Side-chain swaps in a nanobody against the AbiEii toxin

The target was the nucleotidyl transferase AbiEii, the toxin of a bacterial type IV toxin-antitoxin system: MHNTIDARIVFGFRGETHSPTATIDLDQLMESGDESPDLHRLLARLNQIDTYSYLYEVMEATPIEFSTPRGLAIECLSDGHFDLQKFIQLWQQQPEFAALHKIAKEHLAIDDLAQHPNIHAALRAAFDAGKQAND

The starting binder was this nanobody: EVQLVESGGGLVQAGGSLRLSCAASGSISSKYTAGWYRQAPGKQRVVVASIFPDGDLDYSNSVKGRFTISRDNAKNTVYLQMNSLKPEDTAVYYCWLRQLGEEHYWGQGTQVTVSS

This is the structural model for those sequences.
């Protein structure tokens, strides 16, 4: 599942309205290894905004407006506020689930692995055994 | 760690004036950007005034010409002079400090209520 969320900051600086916007690739963000990702800095980089500028000082003081969550992010967005820590926790638990869900669908014709906990446990045990064998 | 305490809020008639103060627990040298933002009920916070390390200023269009930000580094205090107040200015006002590349420090806020 591809995890994304749309982000926008709308703020004024020197009489002009600025609205830097991006679709954030949350999988790429998690894979970067940063345990406390700074979404303001990310949005600035994606919009070619210098984080040492006075414009960025005002941008950083302004809340990010989130919308259009996809994947796990759907469960983490409430009333315009994205719970990044909840997303991190869900994402860290998901990599094996996503792989096992694909295997169950392709080989067992199971569309919803969560409804089959015994099969899920067996697939997870096999997956973990395969990781340790690492040939 | 810098702690910030806002004061000077209150109830005022439309057209009136208030002066907000923000006292810092540590030195607020010219290295810091200082500012004020406000949050009206049910709305996201908005930056209304900023003073940058070189003394440059910025105001939102909604307050430009009516509000003046200043700071007194000897007193470790940031001010917001608010003139010609309107009911739309009703909000909790927060000061904030930021040294470039660091997180913001902000206070508990002070309520400003402008009656019509």
């Amino acid at each position: 599942m591809h995890n994304t969320i749309d982000a926008r900051i709308v703020f004024g600086f020197r009489g002009e309205t600025h609205s830097p916007t991006a679709t954030i690739d949350l999988d790429q963000l998690m894979e970067s290894g940063d345990e406390s990702p700074d979404l303001h800095r990310l949005l600035a980089r994606l919009n070619q905004i210098d984080t040492y500028s006075y414009l960025y000082e005002v941008m950083e003081a302004t809340p990010i407006e989130f919308s259009t969550p996809r994947g796990l992010a759907i469960e983490c967005l409430s009333d315009g506020h994205f719970d990044l820590q909840k997303f991190i926790q869900l994402w860290q638990q998901q990599p094996e689930f996503a792989a096992l869900h694909k295997i169950a669908k392709e080989h067992l014709a199971i569309d919803d692995l969560a409804q089959h906990p015994n099969i899920h446990a067996a697939l997870r045990a096999a997956f973990d055994a395969g990781k340790q064998a690492n040939d | 760690e810098v702690q910030l305490v806002e004061s000077g809020g209150g109830l005022v008639q439309a057209g009136g004036s208030l002066r907000l103060s923000c006292a810092a627990s540590g030195s607020i040298s010219s290295k810091y950007t200082a500012g004020w933002y406000r949050q009206a009920p049910g709305k996201q916070r908005v930056v209304v005034a900023s003073i940058f390390p070189d003394g440059d200023l910025d105001y939102s269009n909604s307050v430009k010409g009516r509000f003046t930000i200043s700071r007194d580094n000897a007193k470790n205090t940031v001010y917001l002079q608010m003139n010609s107040l309107k009911p739309e200015d009703t909000a909790v006002y927060y000061c904030w400090l930021r040294q470039l590349g660091e997180e913001h420090y902000w206070g508990q806020g002070t309520q400003v209520t402008v009656s019509s």

The site comprised the target's helical residues Y54, E57, V58, E60 and A61, strand residues G12, F13 and E65, and loop residues R14, G15, Y52, T62, P63 and I64. At the outset, the binder's CDR2 lay against F13, R14 and Y54, its CDR3 ran along E57, E60 and A61, and its framework reached V58, A61 and P63. Numbering is sequential along each chain, without an antibody scheme. All structures and binding effects here were computed, and none was measured in the laboratory.

The mutant D54→F gave a predicted loss of affinity. This CDR2 aspartate had hydrogen-bonded to the target's Y54 and rested against it, whereas phenylalanine only grazed the tyrosine. The binder's Q44 also left P63, and its R45 lost a bond to the A61 backbone. A small polar partner seemed to suit the tyrosine better than another ring.

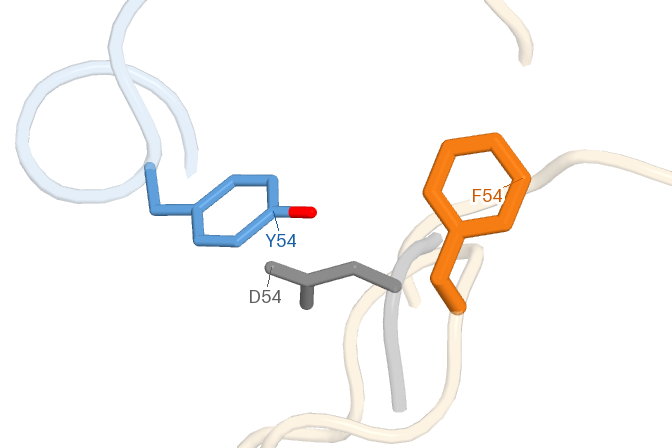
D54→F beside the target's Y54, with the old side chain gray, the new one orange and target residues blue. Here and below, any dashes link polar atoms that lie close in one sampled model; the discussion ignores those that don't recur across predictions.

With W96→T in place, predicted binding rose, and this became the running best. The CDR3 tryptophan had leaned on the target's A61. Threonine made no lasting contact, but the binder's framework residues Y37 and W106 now met A61. Removing the bulky ring probably let that face settle against the helix.

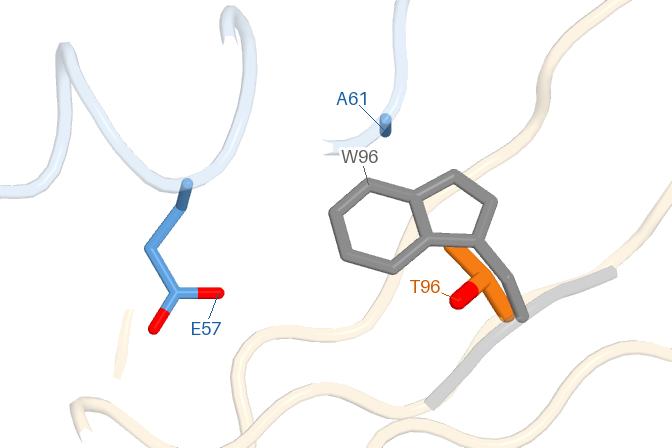
W96→T with the target's E57 and A61.

Carrying D58→N + L100→N, the binder was predicted to bind less well than the running best. In CDR2, N58 kept the hydrogen bond to the target's R14 backbone and traded contact with R14 for F13. In CDR3, leucine had covered the target's Y52, S53, Y54 and E57, while asparagine only brushed its neighbours. Either the missing charge or the looser fit could have been responsible.

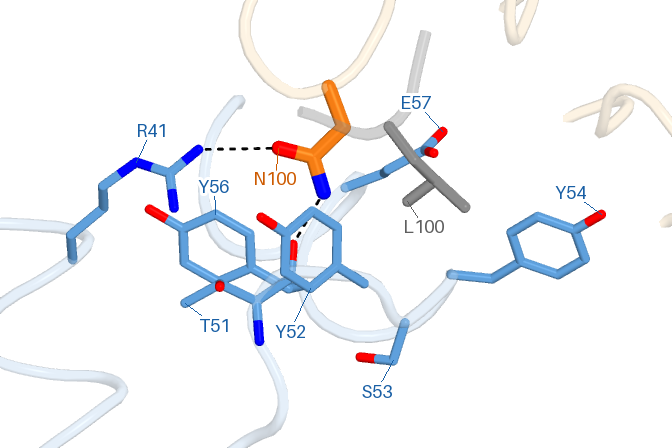
L100→N with the target's R41, T51, Y52, S53, Y54, Y56 and E57.

The mutant D56→F + R98→W brought a large predicted loss of affinity. The binder's D56 in CDR2 had formed a salt bridge with the target's R14, and its R98 in CDR3 with E57 and E60. The new rings found surfaces to lie on, F56 against F13, R14 and Y54, and W98 against E57 and A61. That apparently did not pay for the lost charge pairs and the framework contacts that slipped at P63 and A61.

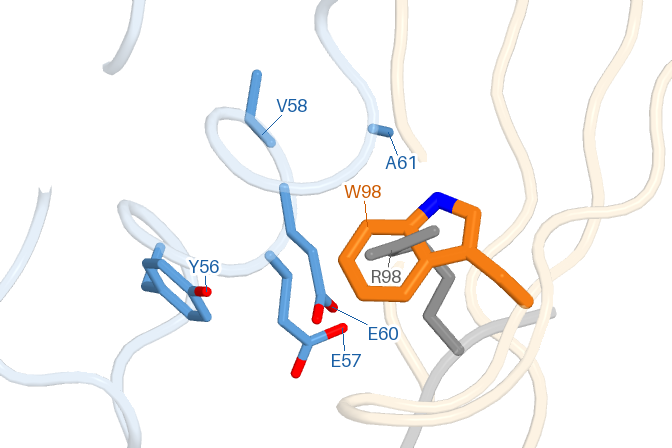
R98→W with the target's Y56, E57, V58, E60 and A61.

With L100→R in place, modelled binding rose, and the swap was kept alongside T96. Of leucine's partners, arginine retained only the target's Y52. CDR2 gained, however: F52 reached the target's E57, D54 hydrogen-bonded to Y54, and D58 touched F13. The benefit may therefore have come from how the neighbouring loop sat.

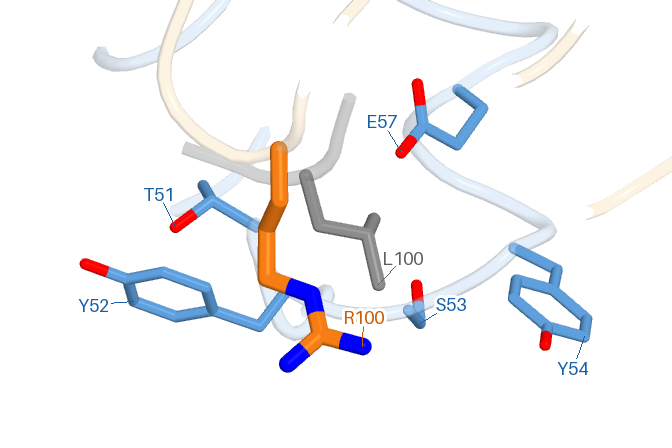
L100→R with the target's T51, Y52, S53, Y54 and E57.

Carrying D56→L + E103→S, the binder was essentially unchanged in predicted binding, so the running best stood. Leucine gave up the salt bridge to the target's R14 and lay against Y54 instead. Position 103 in CDR3 only skimmed the target's E60 with either side chain. The bridge thus looked replaceable, at least in this pairing.

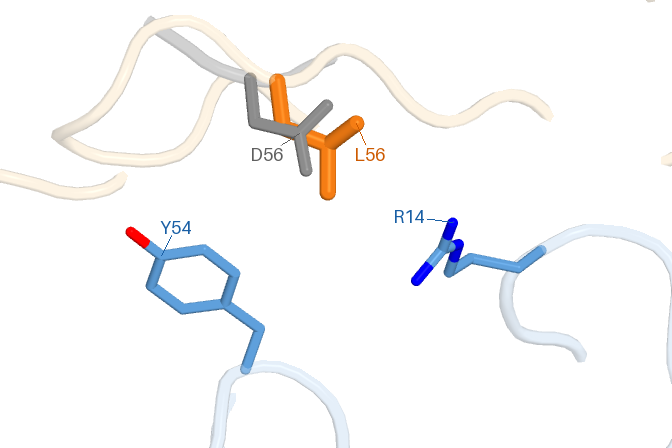
D56→L with the target's R14 and Y54.

The mutant F52→Y showed a steep fall in predicted affinity. The CDR2 phenylalanine had sat among the target's F13, Y54 and E57, and tyrosine kept only Y54. The binder's D54 also lost Y54 and its D58 lost F13, although T33 gained a hydrogen bond to E57. The added hydroxyl was probably hard to accommodate in this snug, largely aromatic spot.

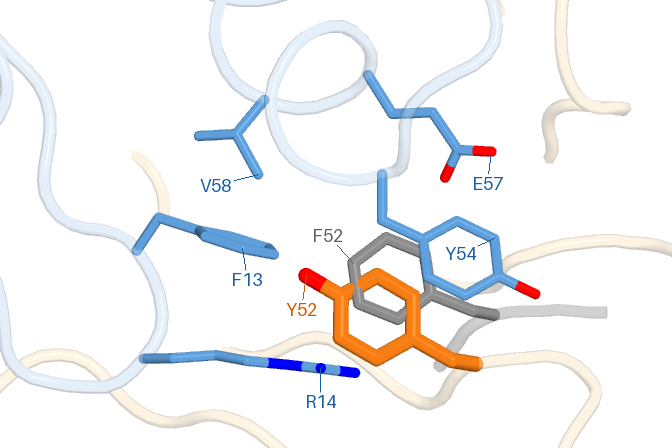
F52→Y with the target's F13, R14, Y54, E57 and V58.

With F52→W + E103→A in place, predicted binding fell sharply. Tryptophan still met the target's F13 and Y54, and touched V58 in place of E57, while A103 made no steady contact. The binder's D58 left F13, and new polar bonds from T33 and R100 to the target's E57 did not rescue the mutant. Since E103 had been so peripheral, I suspected the larger ring, though the swaps were not separated.

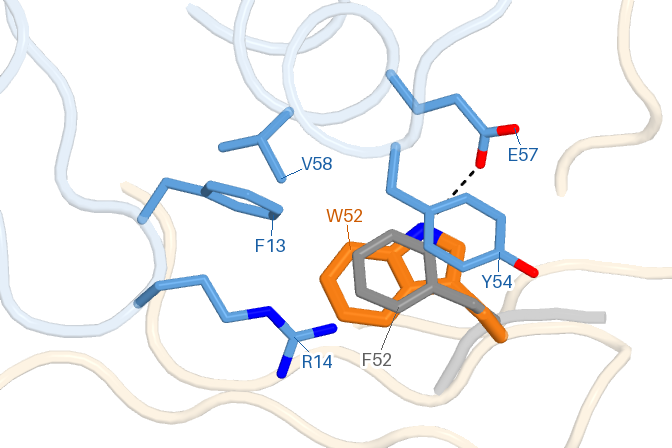
F52→W with the target's F13, R14, Y54, E57 and V58.

Carrying T33→A + D58→E, the binder was badly impaired in predicted binding. T33 in CDR1 had rested on the target's E57, and D58 had lain against F13 and R14 while bonding to the R14 backbone. The mutant could not be placed reliably, so there were no new contacts to interpret. Glutamate kept the charge but may have been too long for that backbone bond.

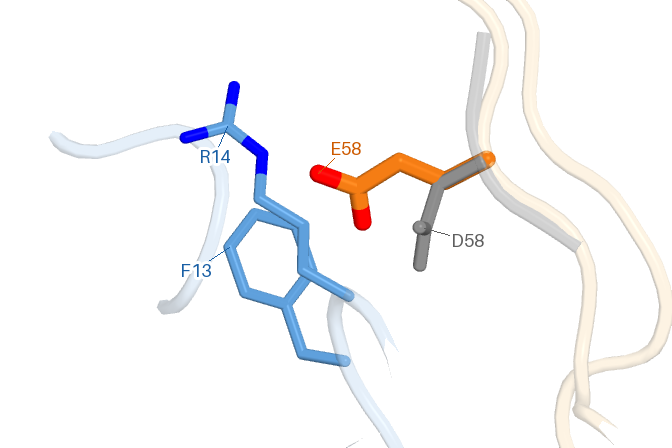
D58→E with the target's F13 and R14, the mutant laid onto the earlier design's pose.

The mutant F52→P + D54→L suffered a large predicted loss of affinity, and its placement was uncertain too. The pair removed both the ring that met the target's F13 and Y54 and the carboxylate that bonded to Y54. Proline may also have distorted CDR2.

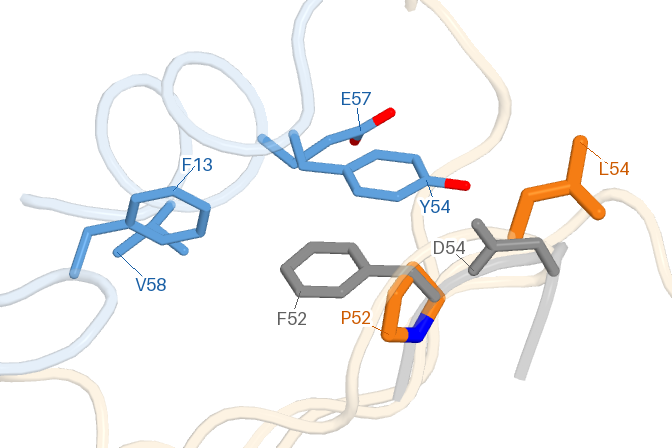
F52→P + D54→L with the target's F13, Y54, E57 and V58, the mutant laid onto the earlier design's pose.

With D56→E + R98→H in place, computed binding rose, and both swaps joined the running best. E56 preserved the salt bridge to the target's R14. R98 had paired with E57 and E60 but also sat near the target's R41, a like charge. Histidine hydrogen-bonded to E57 and rested on it without that repulsion. The binder's T33 gained a bond to E57, while F52 lost touch with E57 and H104 lost its bond to E60. Relief near R41 was a plausible explanation, but neither swap was tested alone.

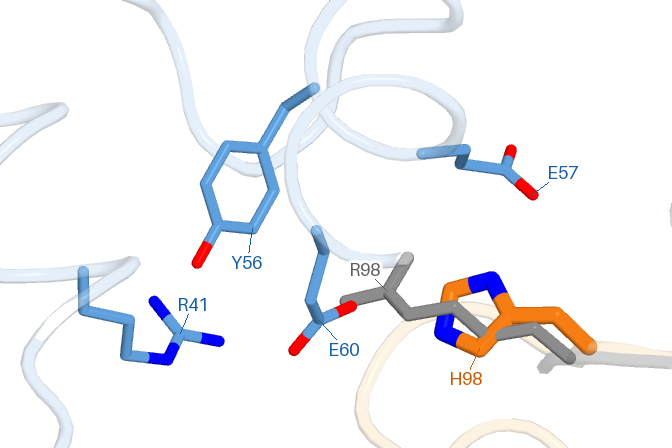
R98→H with the target's R41, Y56, E57 and E60.

Carrying D58→I + R100→Y, the binder was predicted to bind far more weakly than the running best. Y100 lay on the target's Y52, as arginine had. I58 kept F13 but lost R14, including the backbone hydrogen bond that a hydrocarbon side chain cannot make. That made position 58 the likelier source of the loss.

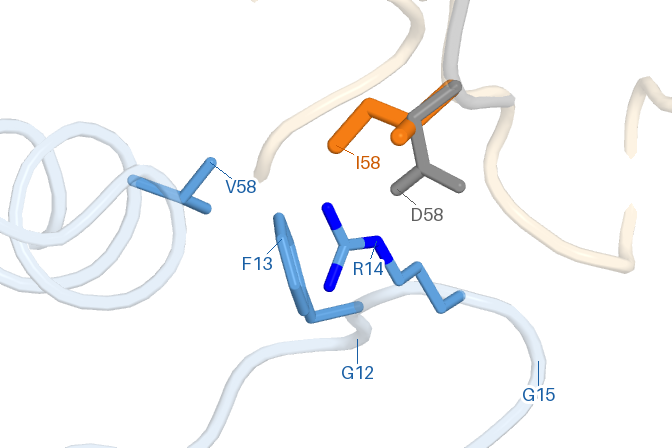
D58→I with the target's G12, F13, R14, G15 and V58.

The mutant R100→Q left predicted affinity about level, and arginine was retained. Glutamine rested on the target's Y52 in the same way, suggesting that a long polar side chain was enough here and the positive charge mattered little.

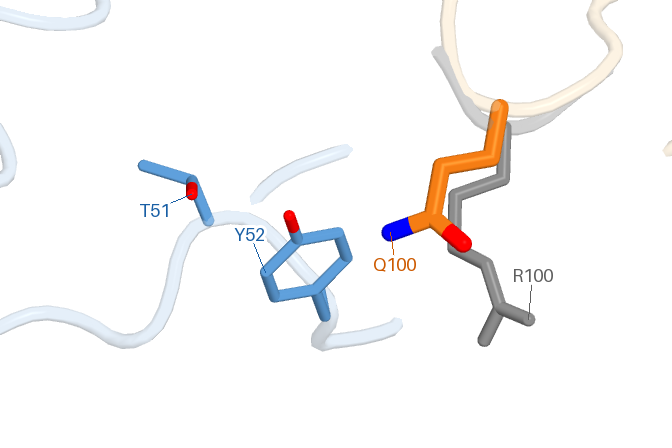
R100→Q with the target's T51 and Y52.

With F52→H in place, predicted binding dropped steeply. The nanobody adopted a different pose, in which histidine lay against the target's R70 rather than F13 and Y54. A smaller, more polar ring apparently could not hold CDR2 on the aromatic patch.

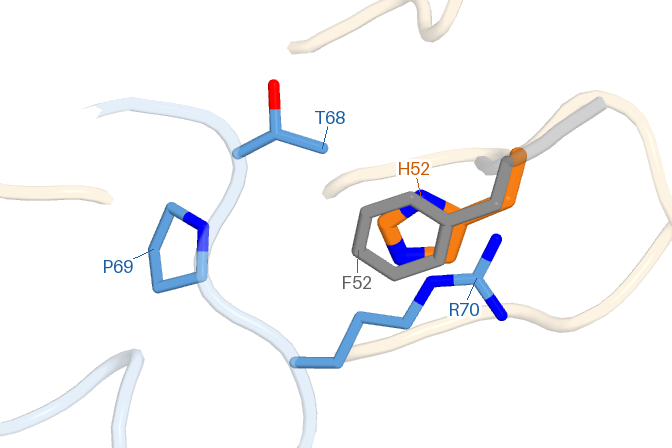
F52→H with the target's T68, P69 and R70, the old binder laid onto the new pose.

Carrying D54→S + E56→N, the binder was heavily impaired in modelled binding. S54 still touched the target's Y54 but now bonded to it through its own backbone, and N56 lost the R14 salt bridge without finding another partner. Leucine at 56 had been tolerated earlier, so the bridge alone was an unlikely explanation. Removing both acids with little in return may have been the problem.

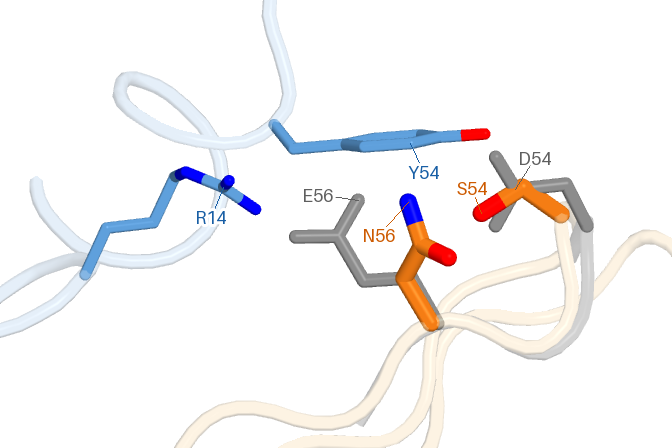
D54→S + E56→N with the target's R14 and Y54.

The mutant D58→R + H104→D produced a large predicted loss of affinity and no trustworthy pose. D58 had held the target's R14 backbone, and H104 in CDR3 had bonded to the E57 backbone and rested on E60 and A61. In the earlier pose, each swap would have brought like charges together, arginine near R14 and aspartate near E57 and E60.

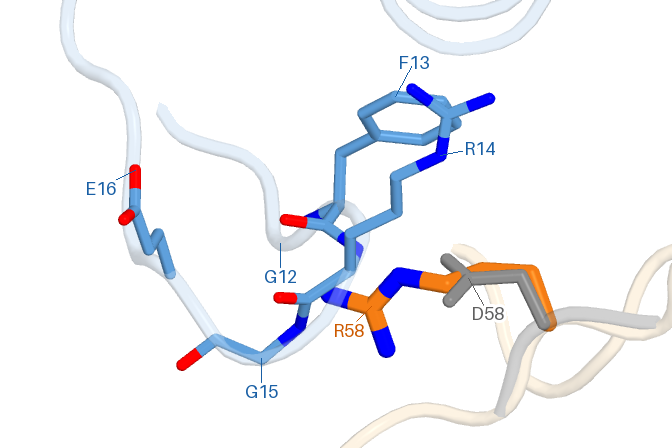
D58→R with the target's G12, F13, R14, G15 and E16, the mutant laid onto the earlier design's pose.

With F52→A in place, predicted binding fell sharply, and no dependable pose emerged. A methyl group could hardly span the target's F13 and Y54 as the phenyl ring had, which suggested that this ring anchored the loop.

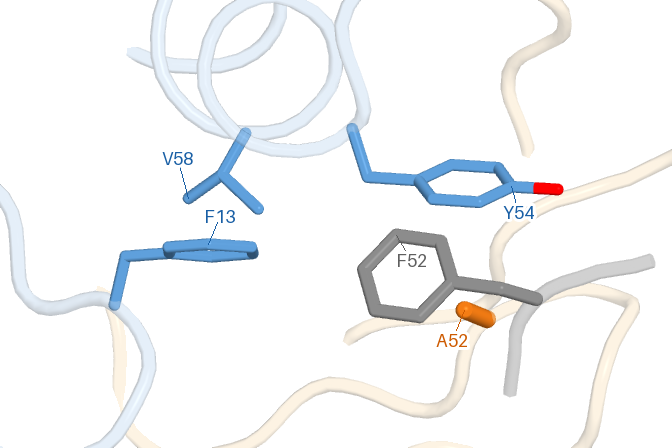
F52→A with the target's F13, Y54 and V58.

The best design overall carried D56→E + W96→T + R98→H + L100→R. It had a confidently modelled interface and was predicted to bind far better than the start: EVQLVESGGGLVQAGGSLRLSCAASGSISSKYTAGWYRQAPGKQRVVVASIFPDGELDYSNSVKGRFTISRDNAKNTVYLQMNSLKPEDTAVYYCTLHQRGEEHYWGQGTQVTVSS

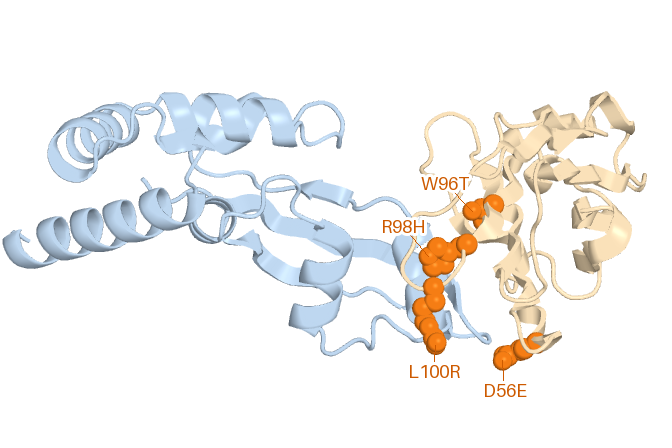
The final complex, with the target pale blue, the binder pale orange and the side chains that differ from the start as orange spheres.

For this target, the predictions favored a CDR2 built around phenylalanine at 52, set against the target's F13 and Y54. Every replacement fared badly, whether larger, smaller or more polar. They also favored aspartate at 54 to bond with the target's Y54, and aspartate at 58 to hold the R14 backbone, although 58 was only ever changed alongside another position. Binder position 56 was more forgiving, taking an acid facing R14 or, in one pairing, a leucine against Y54.

Along the target's helix, the predictions favored modest bulk and hydrogen bonding. Threonine at binder position 96 left A61 to Y37 and W106, while T33, H98 and H104 gathered around the target's E57. Arginine or glutamine at 100 served for the target's Y52, and the framework's Q44, R45 and V47 covered P63, A61 and V58. The changes to avoid were a ring at 54, tryptophan at 96 and, on the weaker evidence of paired swaps, added bulk at 56 and 98 together, stripping both acids from 54 and 56, or placing like charges beside the target's R14 or its acidic helix.